Q: The target is a lipoyl-binding domain-containing protein from Planctomycetota, or possibly one domain of it: MIKEVTLPKISDNVDTGQVIDVLVDVGDTVDEEQSLIELETEKATFEVPSPIKGKISEIDIHKGDEIRTGQMIMKIDTEQEE

The starting nanobody, numbered sequentially along its chain, is: QVQLVESGGGLVQAGGSLRLSCAASGITDDNYRMGWYRQAPGKERELVAGIILIVGYTYYADSVKGRFTISRDNAKNTVYLQMNSLKPEDTAVYYCAAGRYKARRYGYWGQGTQVTVSS

Folding the sequences together gives this model.
């Protein structure tokens, strides 16, 4: 099943961040909490973890992009049927 | 020397709510990630929710998204899991975990608290 991974709320008054790096490629298998991107925000730079286990099927963002809360960043193909 | 103590588990009807607490000691800076995991009998331990302390970023397993909320009270050095709209499949032992922010493994785990959701 293909699931969309979106950027959830970062923190109060921080809606956006700049993608410093994309740490995975289409076709990679990731585990829960494996880092997907490195994001720089006003508060800190941090790595955004995957909420699910699966195979990266689509990456919708690139290094240097400004992205915001609610934006889809990737699609992950999980084996689970739900 | 991080120590984690969970509380708030119990028996609850389907559709009900519980709030789990994880009192942490030994966490003196924000270079930690904390999270909640659960394990039902015969199943692997699975992620429920996590928080990256330095930025306050929270994330959730799909199975609980929209129903559970992880939060932190810095004044009490406590992380909470608010569990709403509970289902029988949420029945598990819930564990609090903490680790250095970029470590792939949590180095510290609580003893676990049982949550049982009856239909």
């Amino acid at each position: 099943m293909i699931k969309e991974v979106t950027l959830p709320k970062i923190s109060d008054n921080v809606d956006t961040g700049q993608v410093i790096d994309v740490l995975v490629d289409v076709g990679d298998t990731v585990d829960e909490e494996q880092s997907l991107i490195e994001l720089e925000t006003e508060k800190a730079t941090f790595e955004v973890p995957s909420p699910i286990k699966g195979k990266i099927s689509e990456i919708d963002i690139h290094k240097g992009d400004e992205i915001r809360t609610g934006q889809m960043i990737m699609k992950i193909d999980t084996e689970q049927e739900e | 020397q991080v120590q984690l103590v969970e509380s708030g588990g119990g028996l609850v009807q389907a559709g009900g709510s519980l709030r789990l607490s994880c009192a942490a000691s030994g966490i003196t800076d924000d270079n930690y990630r904390m999270g909640w995991y659960r394990q039902a009998p015969g199943k692997e331990r699975e992620l429920v929710a996590g928080i990256i302390l330095i930025v306050g970023y929270t994330y959730y397993a799909d199975s609980v998204k929209g129903r559970f909320t992880i939060s932190r009270d810095n004044a009490k050095n406590t992380v909470y899991l608010q569990m709403n709209s509970l289902k029988p499949e949420d029945t598990a032992v819930y564990y609090c975990a903490a680790g250095r922010y970029k470590a792939r493994r949590y180095g510290y785990w609580g003893q676990g608290t049982q949550v049982t959701v009856s239909s």

A: The structures and binding outcomes here all come from prediction, not measurement.

Q: Describe the change in predicted affinity from mutating the binder's R to L at position 33, Y to S at position 57 and Y to L at position 59.

A: Predicted affinity falls. The variant removes a positive charge from CDR1 and two aromatic rings from CDR2. Neither it nor the starting design is placed reliably on the target, so contacts cannot explain the decline. The starting design remains the reference, the best so far.

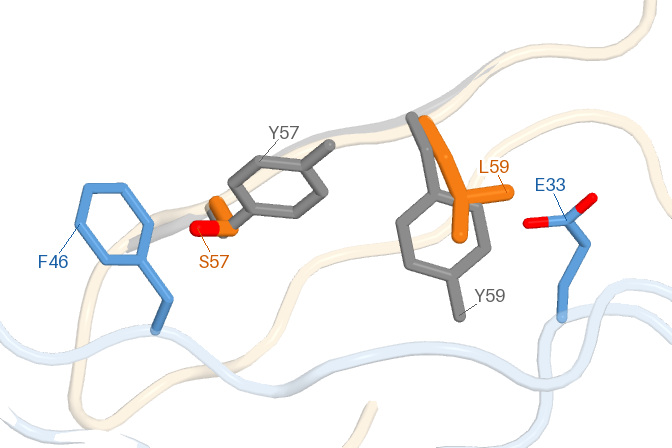
Positions 57 (Y to S) and 59 (Y to L) near target E33 and F46, with the old binder laid onto the new pose, old side chains gray, new ones orange and target residues blue. Dashes in these pictures mark polar contacts in a single prediction; some don't hold up in repeat predictions, and the text doesn't count them.

Q: After Y to D at position 101 and Y to R at position 106, does predicted binding go down?

A: No, it goes up, and a credible pose emerges. In CDR3, R106 forms a salt bridge with target E33, while D101 grazes target F46 and E47. A positive charge plausibly suits this acidic target, but neither mutation can be credited alone. This variant becomes the reference.

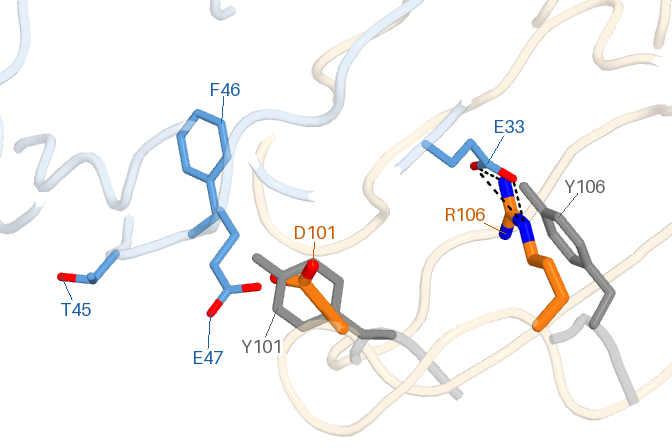
Y to D at position 101 and Y to R at position 106, with target E33, T45, F46 and E47.

Q: Should I expect V to I at position 55 to boost binding?

A: Yes, a boost is predicted. In CDR2, V55 rests against target A44 and F46. Isoleucine keeps those contacts, reaches target S11 and K43, and gains a backbone hydrogen bond to S11. Its extra carbon probably fills the space between the target's loop and strand better. I55 is carried forward.

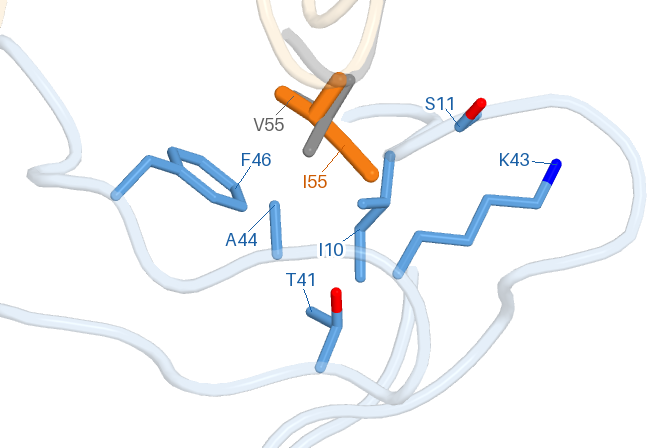
V to I at position 55, with target I10, S11, T41, K43, A44 and F46.

Q: What does T to L at position 58 do to predicted affinity?

A: It rises. Both threonine and leucine only brush target P8 from this CDR2 position, so the contacts do not explain the gain. L58 joins the reference.

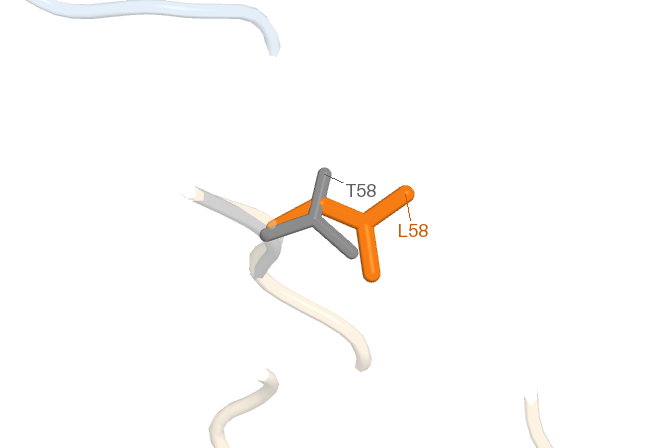
T to L at position 58, with no target residue near enough to draw.

Q: Does predicted binding drop with I to T at position 52, D to N at position 101 and K to R at position 102?

A: Yes, steeply, and the pose becomes uncertain. In the reference, I52 in CDR2 lies against target F46 and P49, and D101 is marginal. K102 in CDR3 forms a salt bridge with target E38 and leans on E47. A polar threonine may suit the hydrophobic patch poorly, though any of the mutations could contribute. The reference stands.

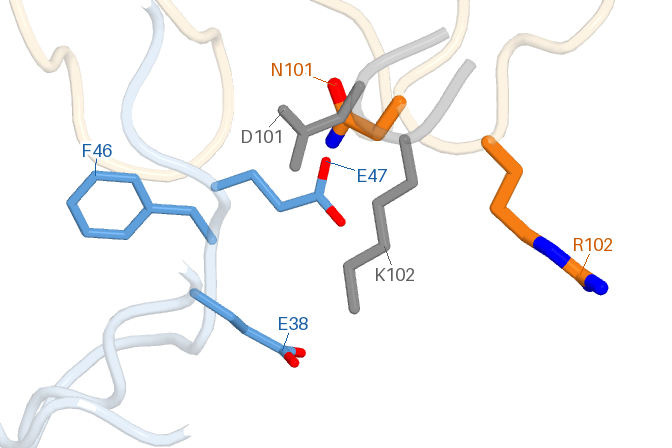
D to N at position 101 and K to R at position 102, laid onto the earlier pose near target E38, F46 and E47.

Q: Should I expect a boost from D to I at position 101, K to R at position 102 and R to V at position 106?

A: No, expect a decline. R102 keeps the charge but only skims target E38 and E47, losing lysine's salt bridge. I101 and V106 make faint contacts, and the replaced R106 was no longer holding its earlier salt bridge.

Elsewhere, binder I55 gains contact with target I10, but binder R33 loses its hold on target S35 and P49, and binder R105 leaves target E33. That wider loosening may explain the result. None of these mutations is kept.

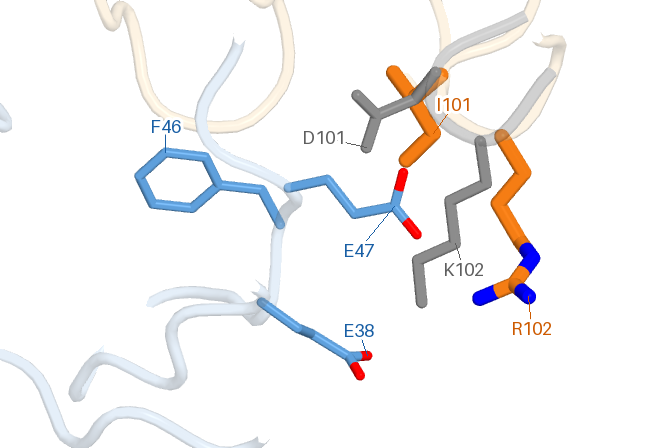
D to I at position 101 and K to R at position 102, with target E38, F46 and E47.

Q: Describe the predicted effect of I to V at position 52, G to D at position 56 and R to S at position 104.

A: Predicted affinity rises. V52 preserves the hydrophobic contact with target F46 and P49. Position 56 still just brushes target I10, and position 104 has no lasting contact either way. Binder I55 now meets target T41 and binder Y57 meets target V48, while binder K102 slips off target E47. CDR2 may be settling more snugly, though no single mutation can claim that. All three enter the reference.

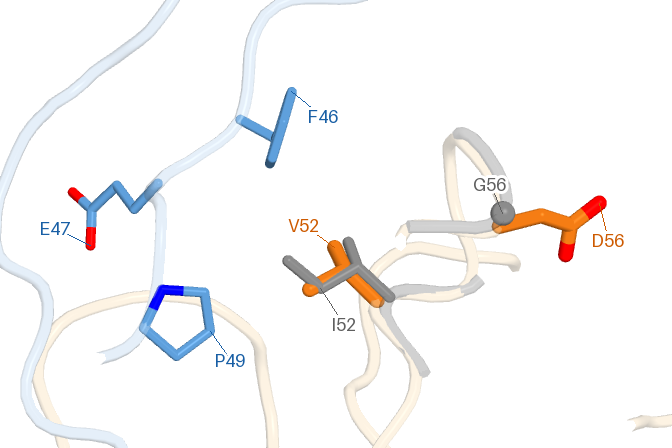
I to V at position 52 and G to D at position 56, with target F46, E47 and P49.

Q: After I to P at position 55, does predicted binding weaken?

A: Yes, sharply, and no dependable pose remains. I55 contacts target S11, T41, A44 and F46, with a backbone hydrogen bond to S11. Proline has less reach, lacks a backbone NH and constrains the loop, so it probably disrupts both the packing and that bond. I55 stays.

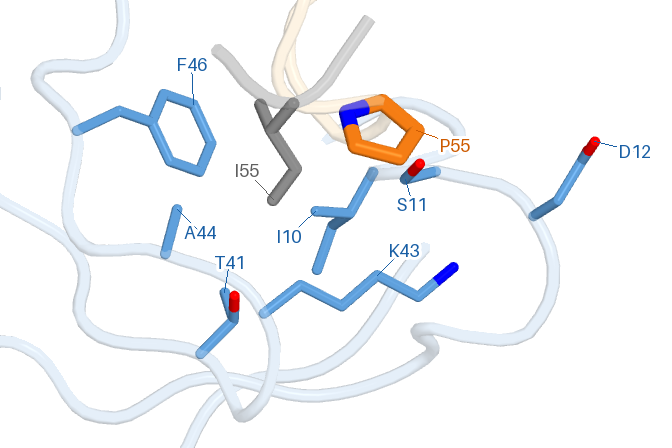
I to P at position 55, laid onto the earlier pose near target I10, S11, D12, T41, K43, A44 and F46.

Q: Should I expect R to K at position 33 and L to F at position 58 to help?

A: No, expect a large decline. Binder R33 hydrogen-bonds to target S35 and the backbone of target E33, and lies against P49. Lysine makes only glancing contact with E33 and P49, suggesting that arginine's broad guanidinium group matters beyond its charge. F58 grazes target P8 as leucine does, but may share the blame. Binder K102 regains target E38 and E47, which is not enough. The reference is unchanged.

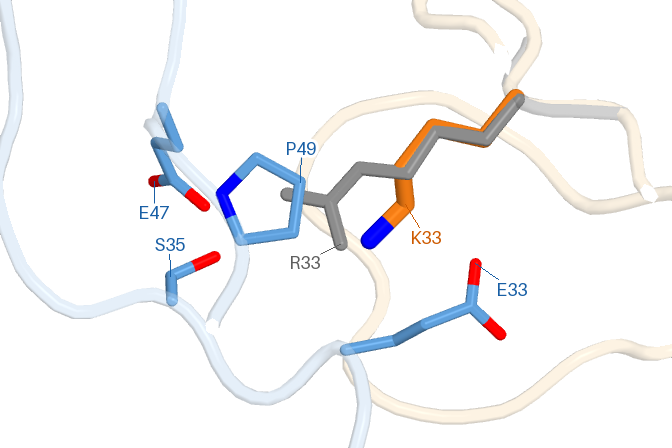
R to K at position 33, with target E33, S35, E47 and P49.

Q: How does predicted affinity respond to Y to Q at position 57 and Y to F at position 59?

A: It falls a long way, and the binder's placement becomes unreliable. Y57 nestles among target L7, P8, I10, F46, V48 and P49, a hydrophobic surface that polar glutamine would probably cover poorly. Y59 rests on target E33 and P49 and hydrogen-bonds to E33, which phenylalanine's side chain cannot do. Either loss could matter, and both tyrosines stay.

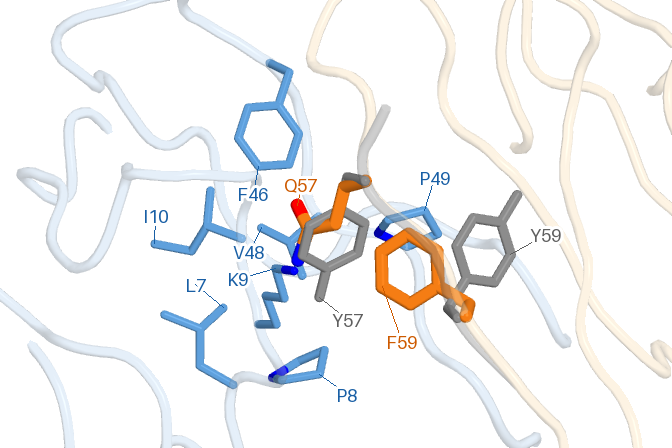
Y to Q at position 57 and Y to F at position 59, laid onto the earlier pose near target L7, P8, K9, I10, F46, V48 and P49.

Q: Does predicted binding go down with R to S at position 33, Y to M at position 57 and Y to N at position 59?

A: Yes, heavily, leaving no trustworthy pose. Serine is probably too short for arginine's hydrogen bonds. Methionine is hydrophobic but lacks the flat ring of Y57, and asparagine lacks the reach of Y59 toward target E33. Their separate costs are unknown, and the reference holds.

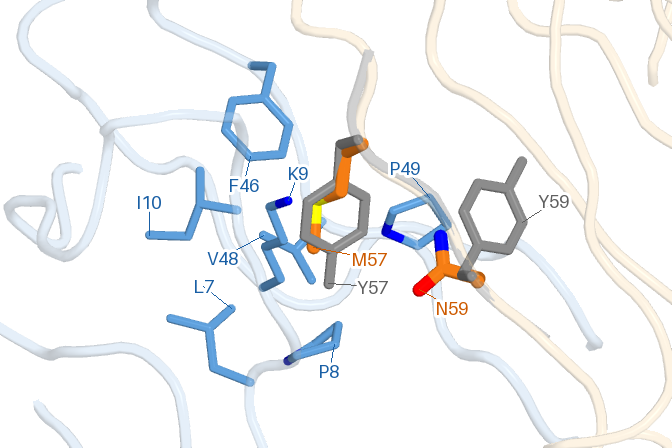
Y to M at position 57 and Y to N at position 59, laid onto the earlier pose near target L7, P8, K9, I10, F46, V48 and P49.

Q: Should I expect R to E at position 105 to boost binding?

A: No, expect about the same. Neither side chain engages the target consistently from this CDR3 position, which may be why reversing the charge is tolerated. Binder K102 regains contact with target E47 without evident benefit. R105 is retained.

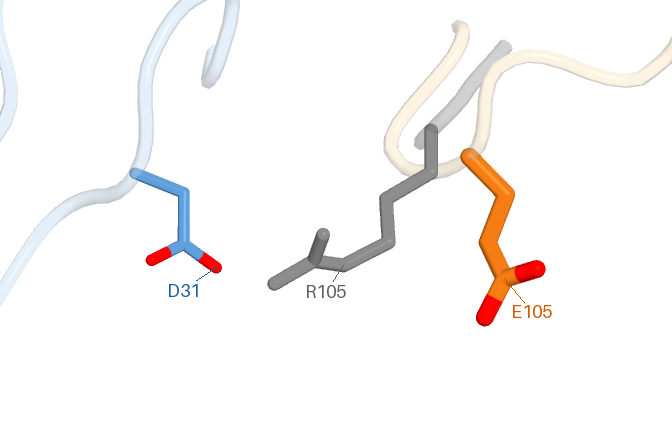
R to E at position 105, with target D31.

Q: Describe the change in predicted affinity from D to N at position 56 and R to K at position 105.

A: Predicted affinity drops sharply, and the pose is no longer dependable. D56 only brushes target I10 and R105 has no persistent partner, so contacts do not explain this. Since position 105 tolerates glutamate, suspicion leans toward position 56, but that mutation is not tested alone. Neither is kept.

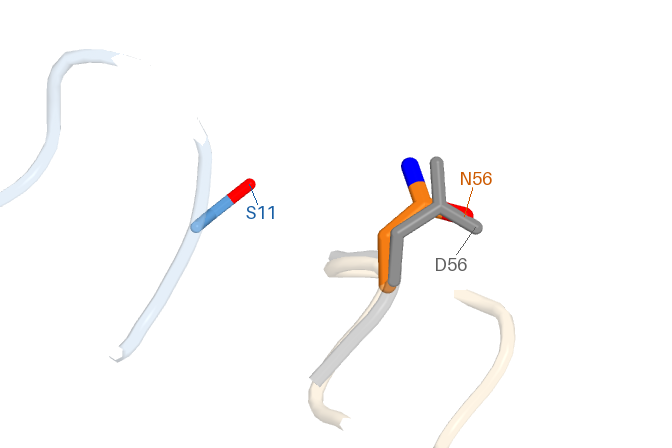
D to N at position 56, laid onto the earlier pose near target S11.

Q: After R to I at position 33 and V to P at position 52, is predicted binding lower?

A: Yes, much lower, with no reliable placement. Isoleucine cannot supply arginine's hydrogen bonds to target E33 and S35. Proline may distort the start of CDR2, where valine contacts target F46 and P49. Either could be responsible, and the reference stays.

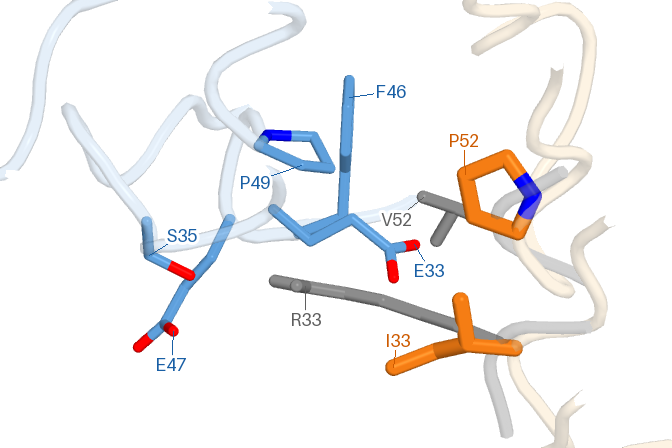
R to I at position 33 and V to P at position 52, laid onto the earlier pose near target E33, S35, F46, E47 and P49.

Q: Should I expect a boost from R to Y at position 106?

A: No, expect a decline. The restored tyrosine rests against target E33 and hydrogen-bonds to it, where arginine has no stable contact, and binder K102 recovers target E38 and E47. The added contacts do not explain a loss. Arginine's charge might help at longer range near the acidic surface, and R106 stays.

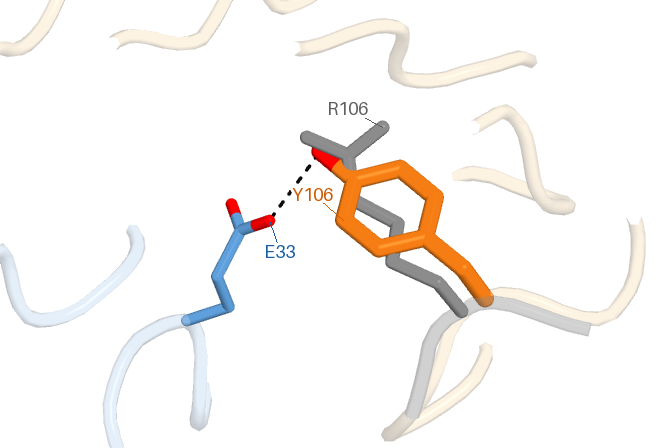
R to Y at position 106, with target E33.

Q: What happens to predicted affinity with G to A at position 107?

A: It holds roughly steady. Neither residue keeps contact with the target, and CDR3 seems to accommodate the added methyl group. G107 remains.

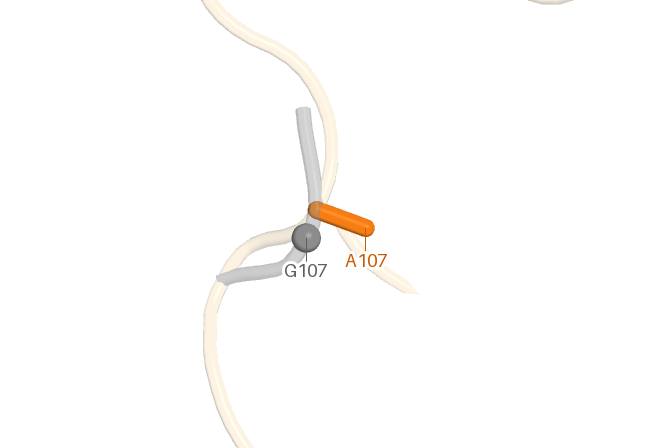
G to A at position 107, with no target residue within drawing distance.

Q: Which design comes out best overall?

A: The reference carrying V52, I55, D56, L58, D101, S104 and R106. It has a confidently modelled interface and is predicted to bind far better than the start: QVQLVESGGGLVQAGGSLRLSCAASGITDDNYRMGWYRQAPGKERELVAGIVLIIDYLYYADSVKGRFTISRDNAKNTVYLQMNSLKPEDTAVYYCAAGRDKASRRGYWGQGTQVTVSS

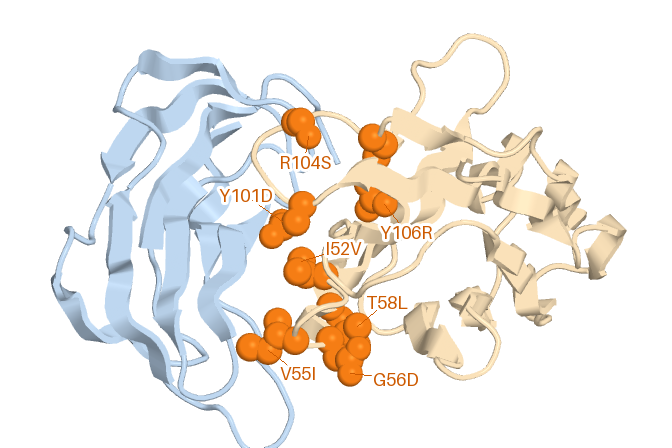
The final complex, with the target pale blue, the binder pale orange and side chains that differ from the start as orange spheres.

Q: What does this target want from a binder?

A: The predictions favor hydrophobic CDR2 side chains over the strand around target F46 and the neighboring loop. That means an aromatic Y57, valine or isoleucine at 52, I54 against target A44, and isoleucine at 55 with its backbone bond to target S11.

Around target E33 and S35, they favor long hydrogen-bonding side chains: binder R33 and Y59, supported by framework Y37. Binder L47 and A103 add backbone hydrogen bonds to target E32 and E47, respectively, while binder E44 and D62 pair with target K53 and K3. These supporting positions are never varied.

The predictions also favor keeping binder L58, R106 and probably D56, despite their sparse contacts, whereas positions 105 and 107 tolerate some change. They argue against proline at 55 and, on evidence from combined mutations, against replacing R33, Y57 or Y59, putting threonine or proline at 52, or using arginine at 102. Extra CDR3 contacts alone are no assurance of better predicted binding.